# Reading a lipid-transfer protein surface, one nanobody swap at a time

Tyr83 is the only aromatic residue in this target site. It sits in a loop running from Ala80 to Asp84, beside helices that offer greasy residues such as Val32, Leu35, Ile76 and Val79. Charges ring the patch: Lys28, Lys39 and Lys85 on one side of the ledger, Asp40, Asp47 and Asp84 on the other. A binder has to satisfy both characters at once.

The target is a non-specific lipid-transfer protein-like protein from mango, *Mangifera indica*; such proteins are small and held together by disulfides. The binder is a nanobody, a single antibody domain that reaches out with three loops, CDR1 to CDR3. Residues are numbered sequentially along each chain shown. No binding was measured: the structures and the outcomes are all computed.

Target sequence: MNRLIGLLTILAFLTRPALTAPSCSTVKQQLVPCLGFIKDITDRPSDSCCSGTKEIGDQTKTQGDRQAICECLKNILAVAGTYDKNRIPQIPKTCGVPISLPPIDSSTDCSEAITEYVF

Starting nanobody: EVQLVESGGGLVQPGGSLRLSCAASGRTSRIEVMAWFRQAPGQEREFVAGIEFGDDAKLYADSVRGRFTNSRDNSKNTLYLQMNSLRAEDTAVYYCAARLLLPERNIPGLRRLDYWGQGTLVTVSS

The two are predicted to dock like this:
């Protein structure tokens, strides 16, 4: 109990929202076009999905930004209904956006998110 | 089980408008996604528009964005597609499809729009 509370507090400090990270409402608005792909309705991300991903990527500059985006996506996806988490990392790769995303679900550890393959 | 019935197709001139309807019946309370697909002769079926029911998120293929508008009437379990500024290349059979909410939200390898209507023909010709 106490260690879990302490970890949540530390994570909150690490995700300082004042730097450059976009708000969660902005992330949601920009990535709504990606839902068709993530929910396996379509076989590839749309151009609108890719444009939104690029805008979020342009605003994601630090490790703190990446962690904040990861936590935001966890919250968005927690109520998104049925989806395939393995399609999430395919979006930046397919769209040519130089960020990486892990498969994201409720068990994803965002403190280690987005560590390597940037275009 | 879910049954889907499309209506509203027909012949229209270029630049005209049509409104398609898809009425859902059966186990409709579990529907999480409804979508429109279309298939022109000799081509593969392609996604047109869809709605995710949780957030009412509206999805569009790039070829129709700005011209087509998706909406629904929850009290009638009906999905609508308002098609404006129609072009000859919009000529196709339009299908309604649905997926029910699965017990688990994250399913690796997920695929499904499991219920499909019979289709309604839209012809755009002068």
């Amino acid at each position: 109990m106490n260690r879990l509370i302490g970890l949540l507090t530390i994570l909150a400090f690490l995700t300082r929202p004042a730097l450059t990270a976009p708000s969660c409402s902005t992330v949601k608005q920009q990535l709504v076009p990606c839902l068709g792909f993530i929910k396996d309705i379509t076989d590839r991300p749309s151009d609108s999905c890719c444009s939104g991903t690029k805008e979020i990527g342009d605003q994601t500059k630090t490790q703190g930004d990446r962690q904040a985006i990861c936590e935001c996506l966890k919250n968005i996806l927690a109520v998104a209904g049925t989806y395939d988490k393995n399609r999430i990392p395919q979006i930046p790769k397919t769209c040519g956006v130089p960020i990486s995303l892990p498969p994201i679900d409720s068990s994803t550890d965002c403190s280690e998110a987005i560590t390597e393959y940037v275009f | 089980e879910v049954q889907l019935v499309e209506s509203g197709g027909g012949l229209v001139q270029p630049g005209g408008s049509l409104r398609l309807s898809c009425a859902a019946s059966g186990r409709t309370s579990r529907i999480e996604v409804m979508a429109w697909f279309r298939q022109a002769p000799g081509q593969e079926r392609e996604f047109v528009a869809g709605i995710e029911f949780g957030d009412d998120a509206k999805l569009y293929a790039d070829s129709v964005r700005g011209r087509f508008t998706n909406s629904r009437d929850n009290s009638k379990n009906t999905l609508y597609l308002q098609m404006n500024s129609l072009r000859a290349e919009d000529t196709a059979v339009y299908y309604c499809a649905a997926r029910l909410l699965l017990p688990e939200r994250n399913i690796p390898g997920l695929r499904r729009l499991d219920y499909w209507g019979q289709g309604t023909l839209v012809t755009v010709s002068s």

Each mutant is compared with the parent, the best design so far. The first parent is the starting nanobody.

## Ile107 to Ser

Problem: Ile107 sits in the long CDR3 loop. What is the verdict on swapping it to Ser?

Solution: Detrimental, by prediction, and the parent stays. Neither version settles into a trustworthy modelled position, so no contacts can explain the drop. Ser is smaller and polar, and losing greasy bulk may be part of the cost.

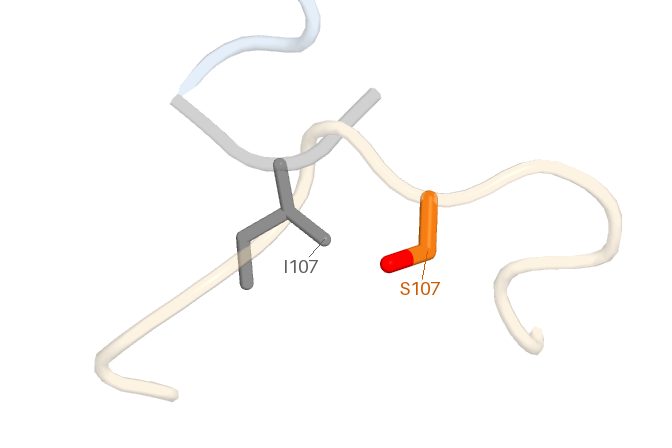
Ile107 to Ser in close-up, with the old side chain gray and the new one orange; no target residue, which would be blue, is close enough to be drawn. These views use one predicted model apiece and draw its polar contacts as dashes; the text follows the consensus of the predictions, so the two can differ.

## Asn106 to Phe

Problem: One position earlier in CDR3, Asn106 is small and polar. Is the binder improved by Phe here?

Solution: It appears not; predicted binding worsens, and Asn106 stays. The modelled placement is again too uncertain to read contacts from. Phe trades a polar side chain for a large aromatic one, which may not suit this spot.

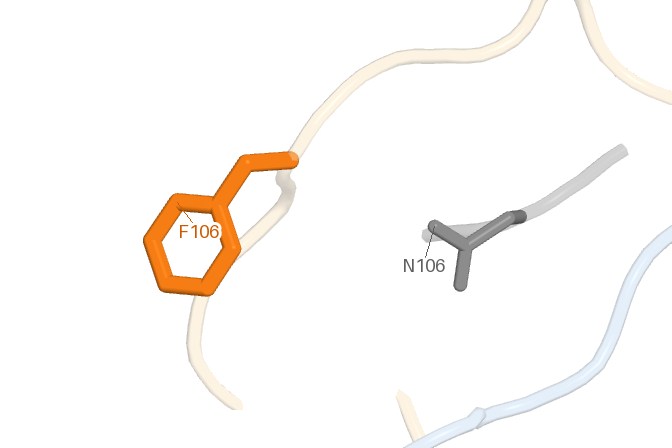
Asn106 to Phe in close-up, with no target residue near enough to be drawn.

## Ile107 to Trp

Problem: Back at position 107, Trp is greasy like Ile but far bulkier. Is binding preserved, improved or reduced?

Solution: Reduced, according to the prediction, so the parent keeps Ile107. There is still no dependable pose for either version. Since Trp is also nonpolar, greasiness alone does not seem to be enough here; size may matter too.

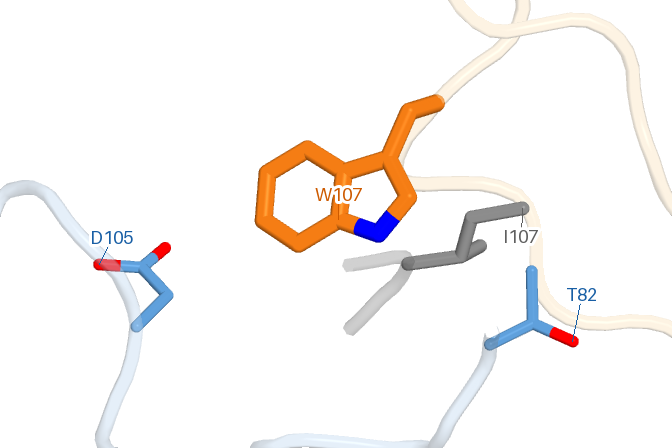
Ile107 to Trp in close-up, with target residues Thr82 and Asp105.

## Arg105 to Ile

Problem: Arg105, also in CDR3, is long and positively charged. How does Ile in its place affect the bound state?

Solution: The bound state is predicted to be destabilised, and Arg105 remains. The swap removes a charge and shortens the side chain, but without a settled pose on either side the cause stays open.

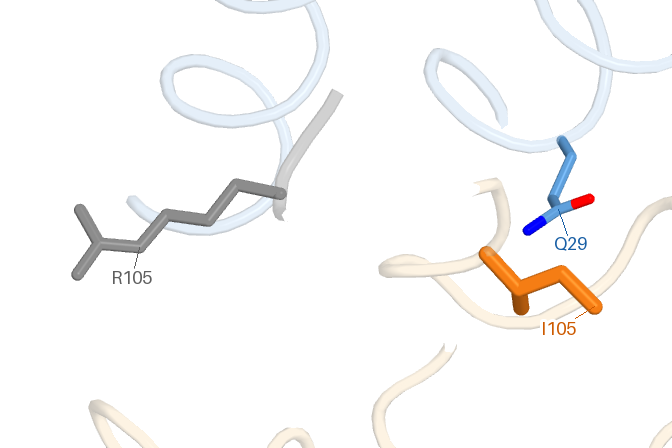
Arg105 to Ile in close-up, with target residue Gln29.

## Glu32 to Thr with Arg112 to Lys

Problem: This mutant changes CDR1 and CDR3 together. Glu32 loses its negative charge, while Arg112 keeps a positive one. The verdict?

Solution: Detrimental, the prediction says, and neither swap is kept. The pair was tried only together, so the blame cannot be divided, and the uncertain poses give no contacts to help. Losing the charge of Glu32 is the larger chemical change.

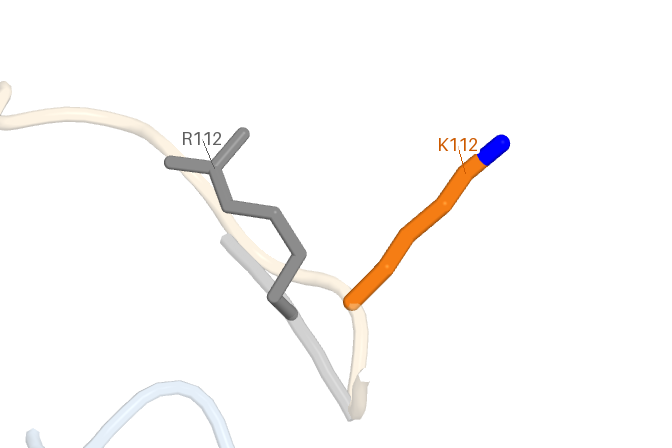
Arg112 to Lys in close-up, with no target residue near enough to be drawn.

## Ala35 to Pro with Leu59 to Arg

Problem: Ala35 lies in CDR1 and Leu59 in CDR2. Is the binder improved by a rigid Pro at the first and a charged Arg at the second?

Solution: It appears not; binding is predicted to worsen, and the parent is unchanged. No reliable contacts exist before or after. Pro restricts the backbone and Arg puts a charge where a greasy side chain was; either could hurt, and this mutant cannot say which.

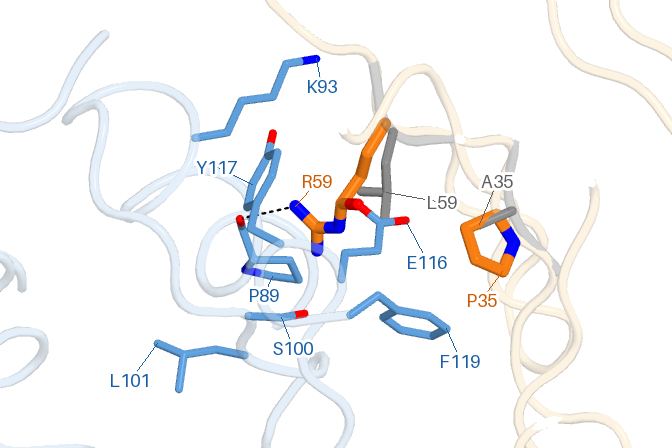
Leu59 to Arg and Ala35 to Pro in close-up, with target residues including Pro89, Lys93, Glu116 and Tyr117.

## Val33 to Ile

Problem: Val33 is in CDR1, and Ile adds just one carbon. Is binding preserved, improved or reduced?

Solution: Improved, in the prediction, and Ile33 joins the parent. Val33 had no readable contacts, whereas Ile33 is modelled against target Lys39 and Ile41. The slightly longer greasy side chain probably suits Ile41.

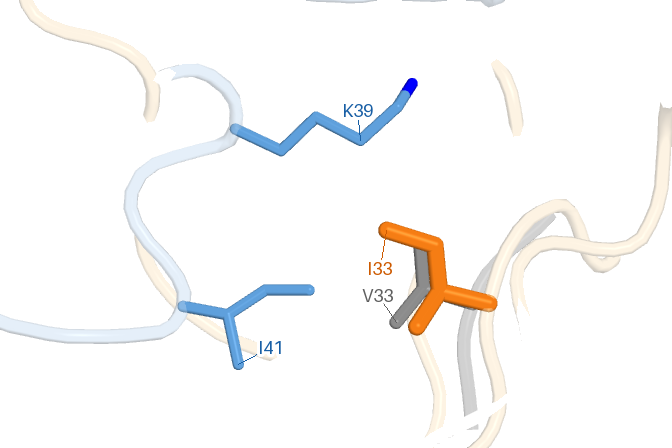
Val33 to Ile in close-up, with target residues Lys39 and Ile41.

## Ile107 to Leu

Problem: Leu has the same atoms as Ile, branched differently. What does it do to the bound state at position 107?

Solution: The bound state is predicted to be destabilised, so Ile107 stays. In the parent, Ile107 and target Tyr83 share a hydrogen bond between their backbones; with Leu, the model loses its confident pose. Greasiness and size barely change, so side-chain shape may be what counts.

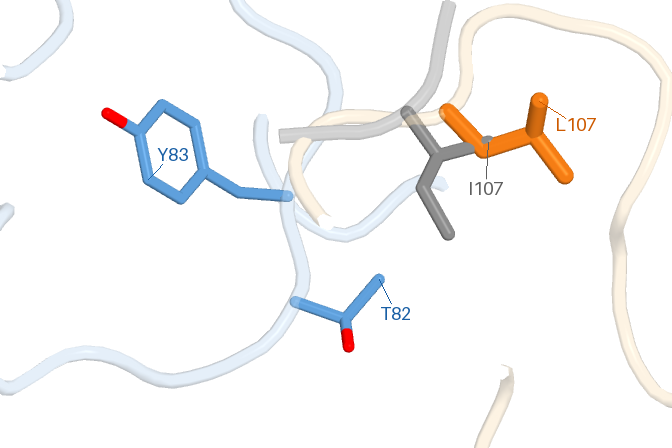
Ile107 to Leu in close-up, with target residues Thr82 and Tyr83.

## Ala57 to Pro with Pro108 to Met

Problem: One Pro arrives in CDR2 as another leaves CDR3. The verdict on this double mutant?

Solution: Detrimental, again by prediction, and neither swap is kept. The parent's contacts here are slight: Ala57 grazes target Leu35, and Pro108 grazes Asp84 and Asn86. The mutant has no dependable pose. Changing where the backbone is stiff may be the trouble, but the two swaps cannot be separated.

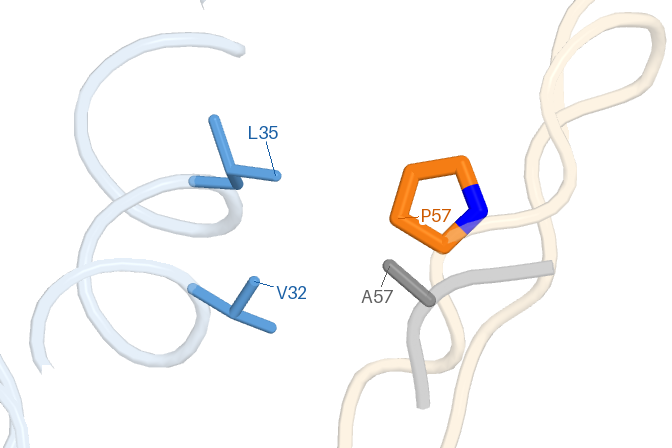
Ala57 to Pro in close-up, with target residues Val32 and Leu35.

## Leu59 to Phe

Problem: Leu59 in CDR2 is greasy already. Is the binder improved by a larger, aromatic Phe?

Solution: It appears so, and by a wide predicted margin; Phe59 is carried forward. Leu59 lies against target Val32 and Leu35. Phe59 keeps Leu35, gives up Val32, and reaches Gly36 and Ile41. Elsewhere, Glu32 now meets Gly81 and Arg65 meets Ser48, while the backbone bond between Ile107 and Tyr83 disappears. A broad aromatic face likely suits this greasy surface.

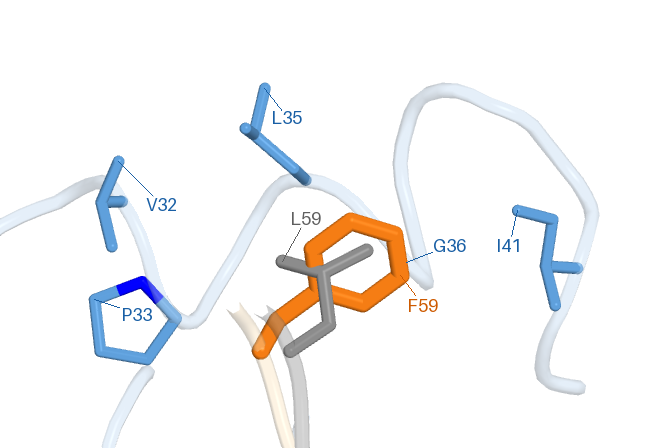
Leu59 to Phe in close-up, with target residues Val32, Leu35, Gly36 and Ile41.

## Arg105 to Gly with Arg111 to His

Problem: Two CDR3 arginines go at once. Is binding preserved, improved or reduced?

Solution: Preserved, as far as the prediction can tell, and the parent keeps both arginines. Arg105 only skims target Thr82 and Tyr83, and Gly105 has no steady contact. Arg111 forms a salt bridge with Asp40, which His111 merely grazes. Gly109 also loses its backbone hydrogen bond to Asp84. These losses would suggest a penalty, so the contacts do not explain the level result.

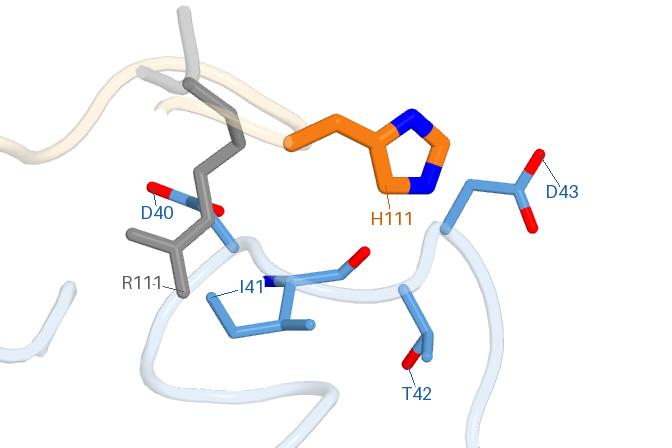
Arg111 to His in close-up, with target residues Asp40, Ile41, Thr42 and Asp43.

## Asp55 to Leu with Arg105 to Lys

Problem: In CDR2, a charged Asp becomes a greasy Leu; in CDR3, one positive side chain replaces another. What happens to the bound state?

Solution: The bound state is predicted to be strongly stabilised, and both swaps enter the parent. Asp55 has a salt bridge with target Lys28. Leu55 gives that up but lies against Lys28, Leu35, Ile76, Val79 and Ala80, with a backbone hydrogen bond to Lys28. Lys105 goes beyond Arg105's light touch: its side chain hydrogen-bonds to the backbone of Leu77, Ala78 and Ala80, and its backbone pairs with Tyr83. Ile107 regains its own backbone bond with Tyr83, and Glu104 gains one to Thr82. A greasy residue probably fits the patch better than Asp, but the gain belongs to the pair.

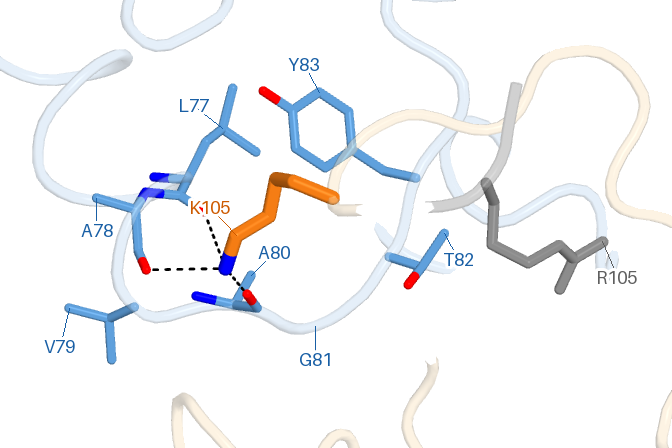
Arg105 to Lys in close-up, with target residues including Leu77, Ala78, Ala80 and Tyr83.

## Leu55 to Phe

Problem: Phe is larger than Leu and just as greasy. The verdict at position 55?

Solution: Detrimental, and heavily so in the prediction; Leu55 stays. Phe55 still lies against target Lys28, Ile76, Val79 and Ala80, but loses Leu35 and the backbone hydrogen bond to Lys28. Nearby, Glu52 loses its contacts with Ala80 and Gly81, and Lys105 loses its bond to Ala80. The extra bulk probably fits poorly here.

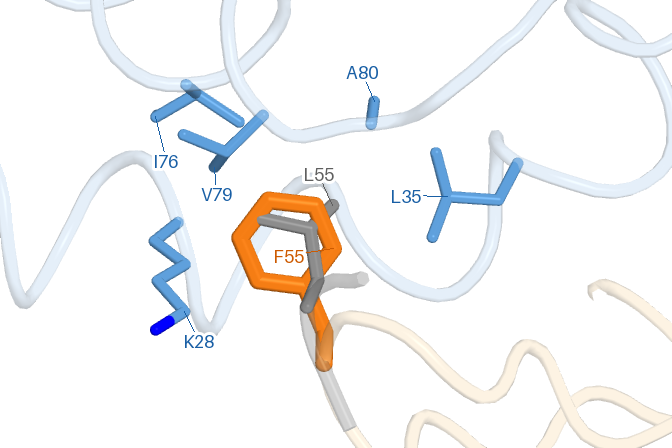
Leu55 to Phe in close-up, with target residues Lys28, Leu35, Ile76, Val79 and Ala80.

## Leu110 to Phe with Arg111 to Lys

Problem: Late in CDR3, Leu110 gains an aromatic ring and Arg111 keeps its charge as Lys. Is the binder improved?

Solution: It appears not; the prediction shows essentially no change, and the parent stands. Phe110 keeps the backbone hydrogen bond to target Asp40 but loses Thr82. Lys111 stays against Asp40 and adds a salt bridge with Asp43, though it also sits near the like-charged Arg87. These gains and losses may roughly cancel.

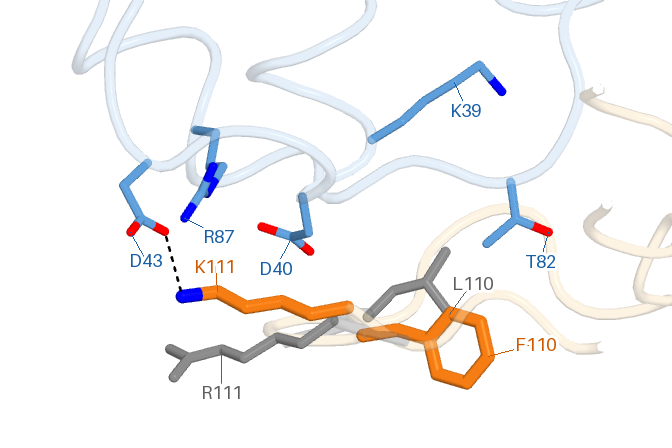
Leu110 to Phe and Arg111 to Lys in close-up, with target residues Asp40, Asp43, Thr82 and Arg87.

## Gly109 to Val

Problem: Gly109 has no side chain, and Val brings a greasy one. Is binding preserved, improved or reduced?

Solution: Preserved, by prediction, and Gly109 is retained. Its backbone hydrogen bond to target Asp84 vanishes, as do bonds from Glu104 to Thr82 and from Lys105 to Leu77 and Ala80. In return, Leu101 meets Gly81, and Leu110 meets Asp40 and Asp84. The new greasy contacts may offset the lost bonds.

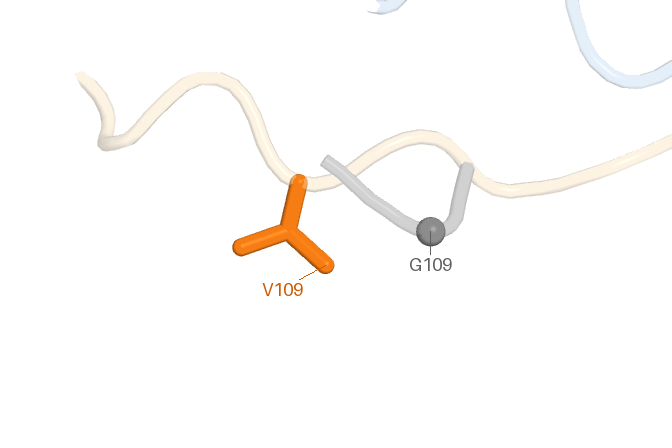
Gly109 to Val in close-up, with no target residue near enough to be drawn.

## The best design

The overall best by prediction is the parent carrying Val33 to Ile, Leu59 to Phe, Asp55 to Leu and Arg105 to Lys. It is ranked far above the starting nanobody, with a confident modelled interface.

Final nanobody: EVQLVESGGGLVQPGGSLRLSCAASGRTSRIEIMAWFRQAPGQEREFVAGIEFGLDAKFYADSVRGRFTNSRDNSKNTLYLQMNSLRAEDTAVYYCAARLLLPEKNIPGLRRLDYWGQGTLVTVSS

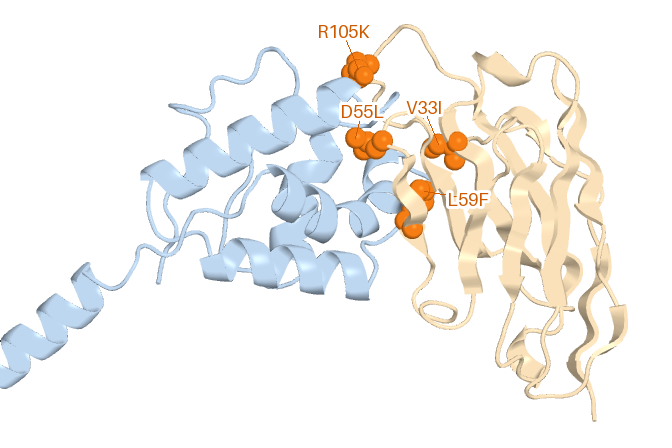
The whole final complex, with the target pale blue, the nanobody pale orange and the side chains that differ from the start as orange spheres.

## What this target wants from a binder

The predictions favor a greasy core built from CDR1 and CDR2. Ile33 and Phe59 meet target Ile41, and Phe59 and Leu55 share Leu35. Size has to match the position: Phe is favored over Leu at 59, but Leu over Phe at 55. Arg at 59 also fared badly, though alongside Ala35 to Pro.

Around that core, charge should answer charge. In the final model, Glu32 and Glu52 both form salt bridges with target Lys39, which argues for keeping acids there.

CDR3 works largely through hydrogen bonds along the Leu77 to Lys85 stretch. Lys105 looks well suited, although its benefit was never separated from that of Leu55. Asn106, whose side chain bonds to the backbone of Lys85, is better left polar than made Phe. Ile107 is the clearest residue to keep, since Ser, Trp and Leu all ranked worse. Positions 109 to 111 seem more forgiving of the swaps tried. Be wary of adding Pro at 35 or 57, with the caution that each was tested only alongside another change.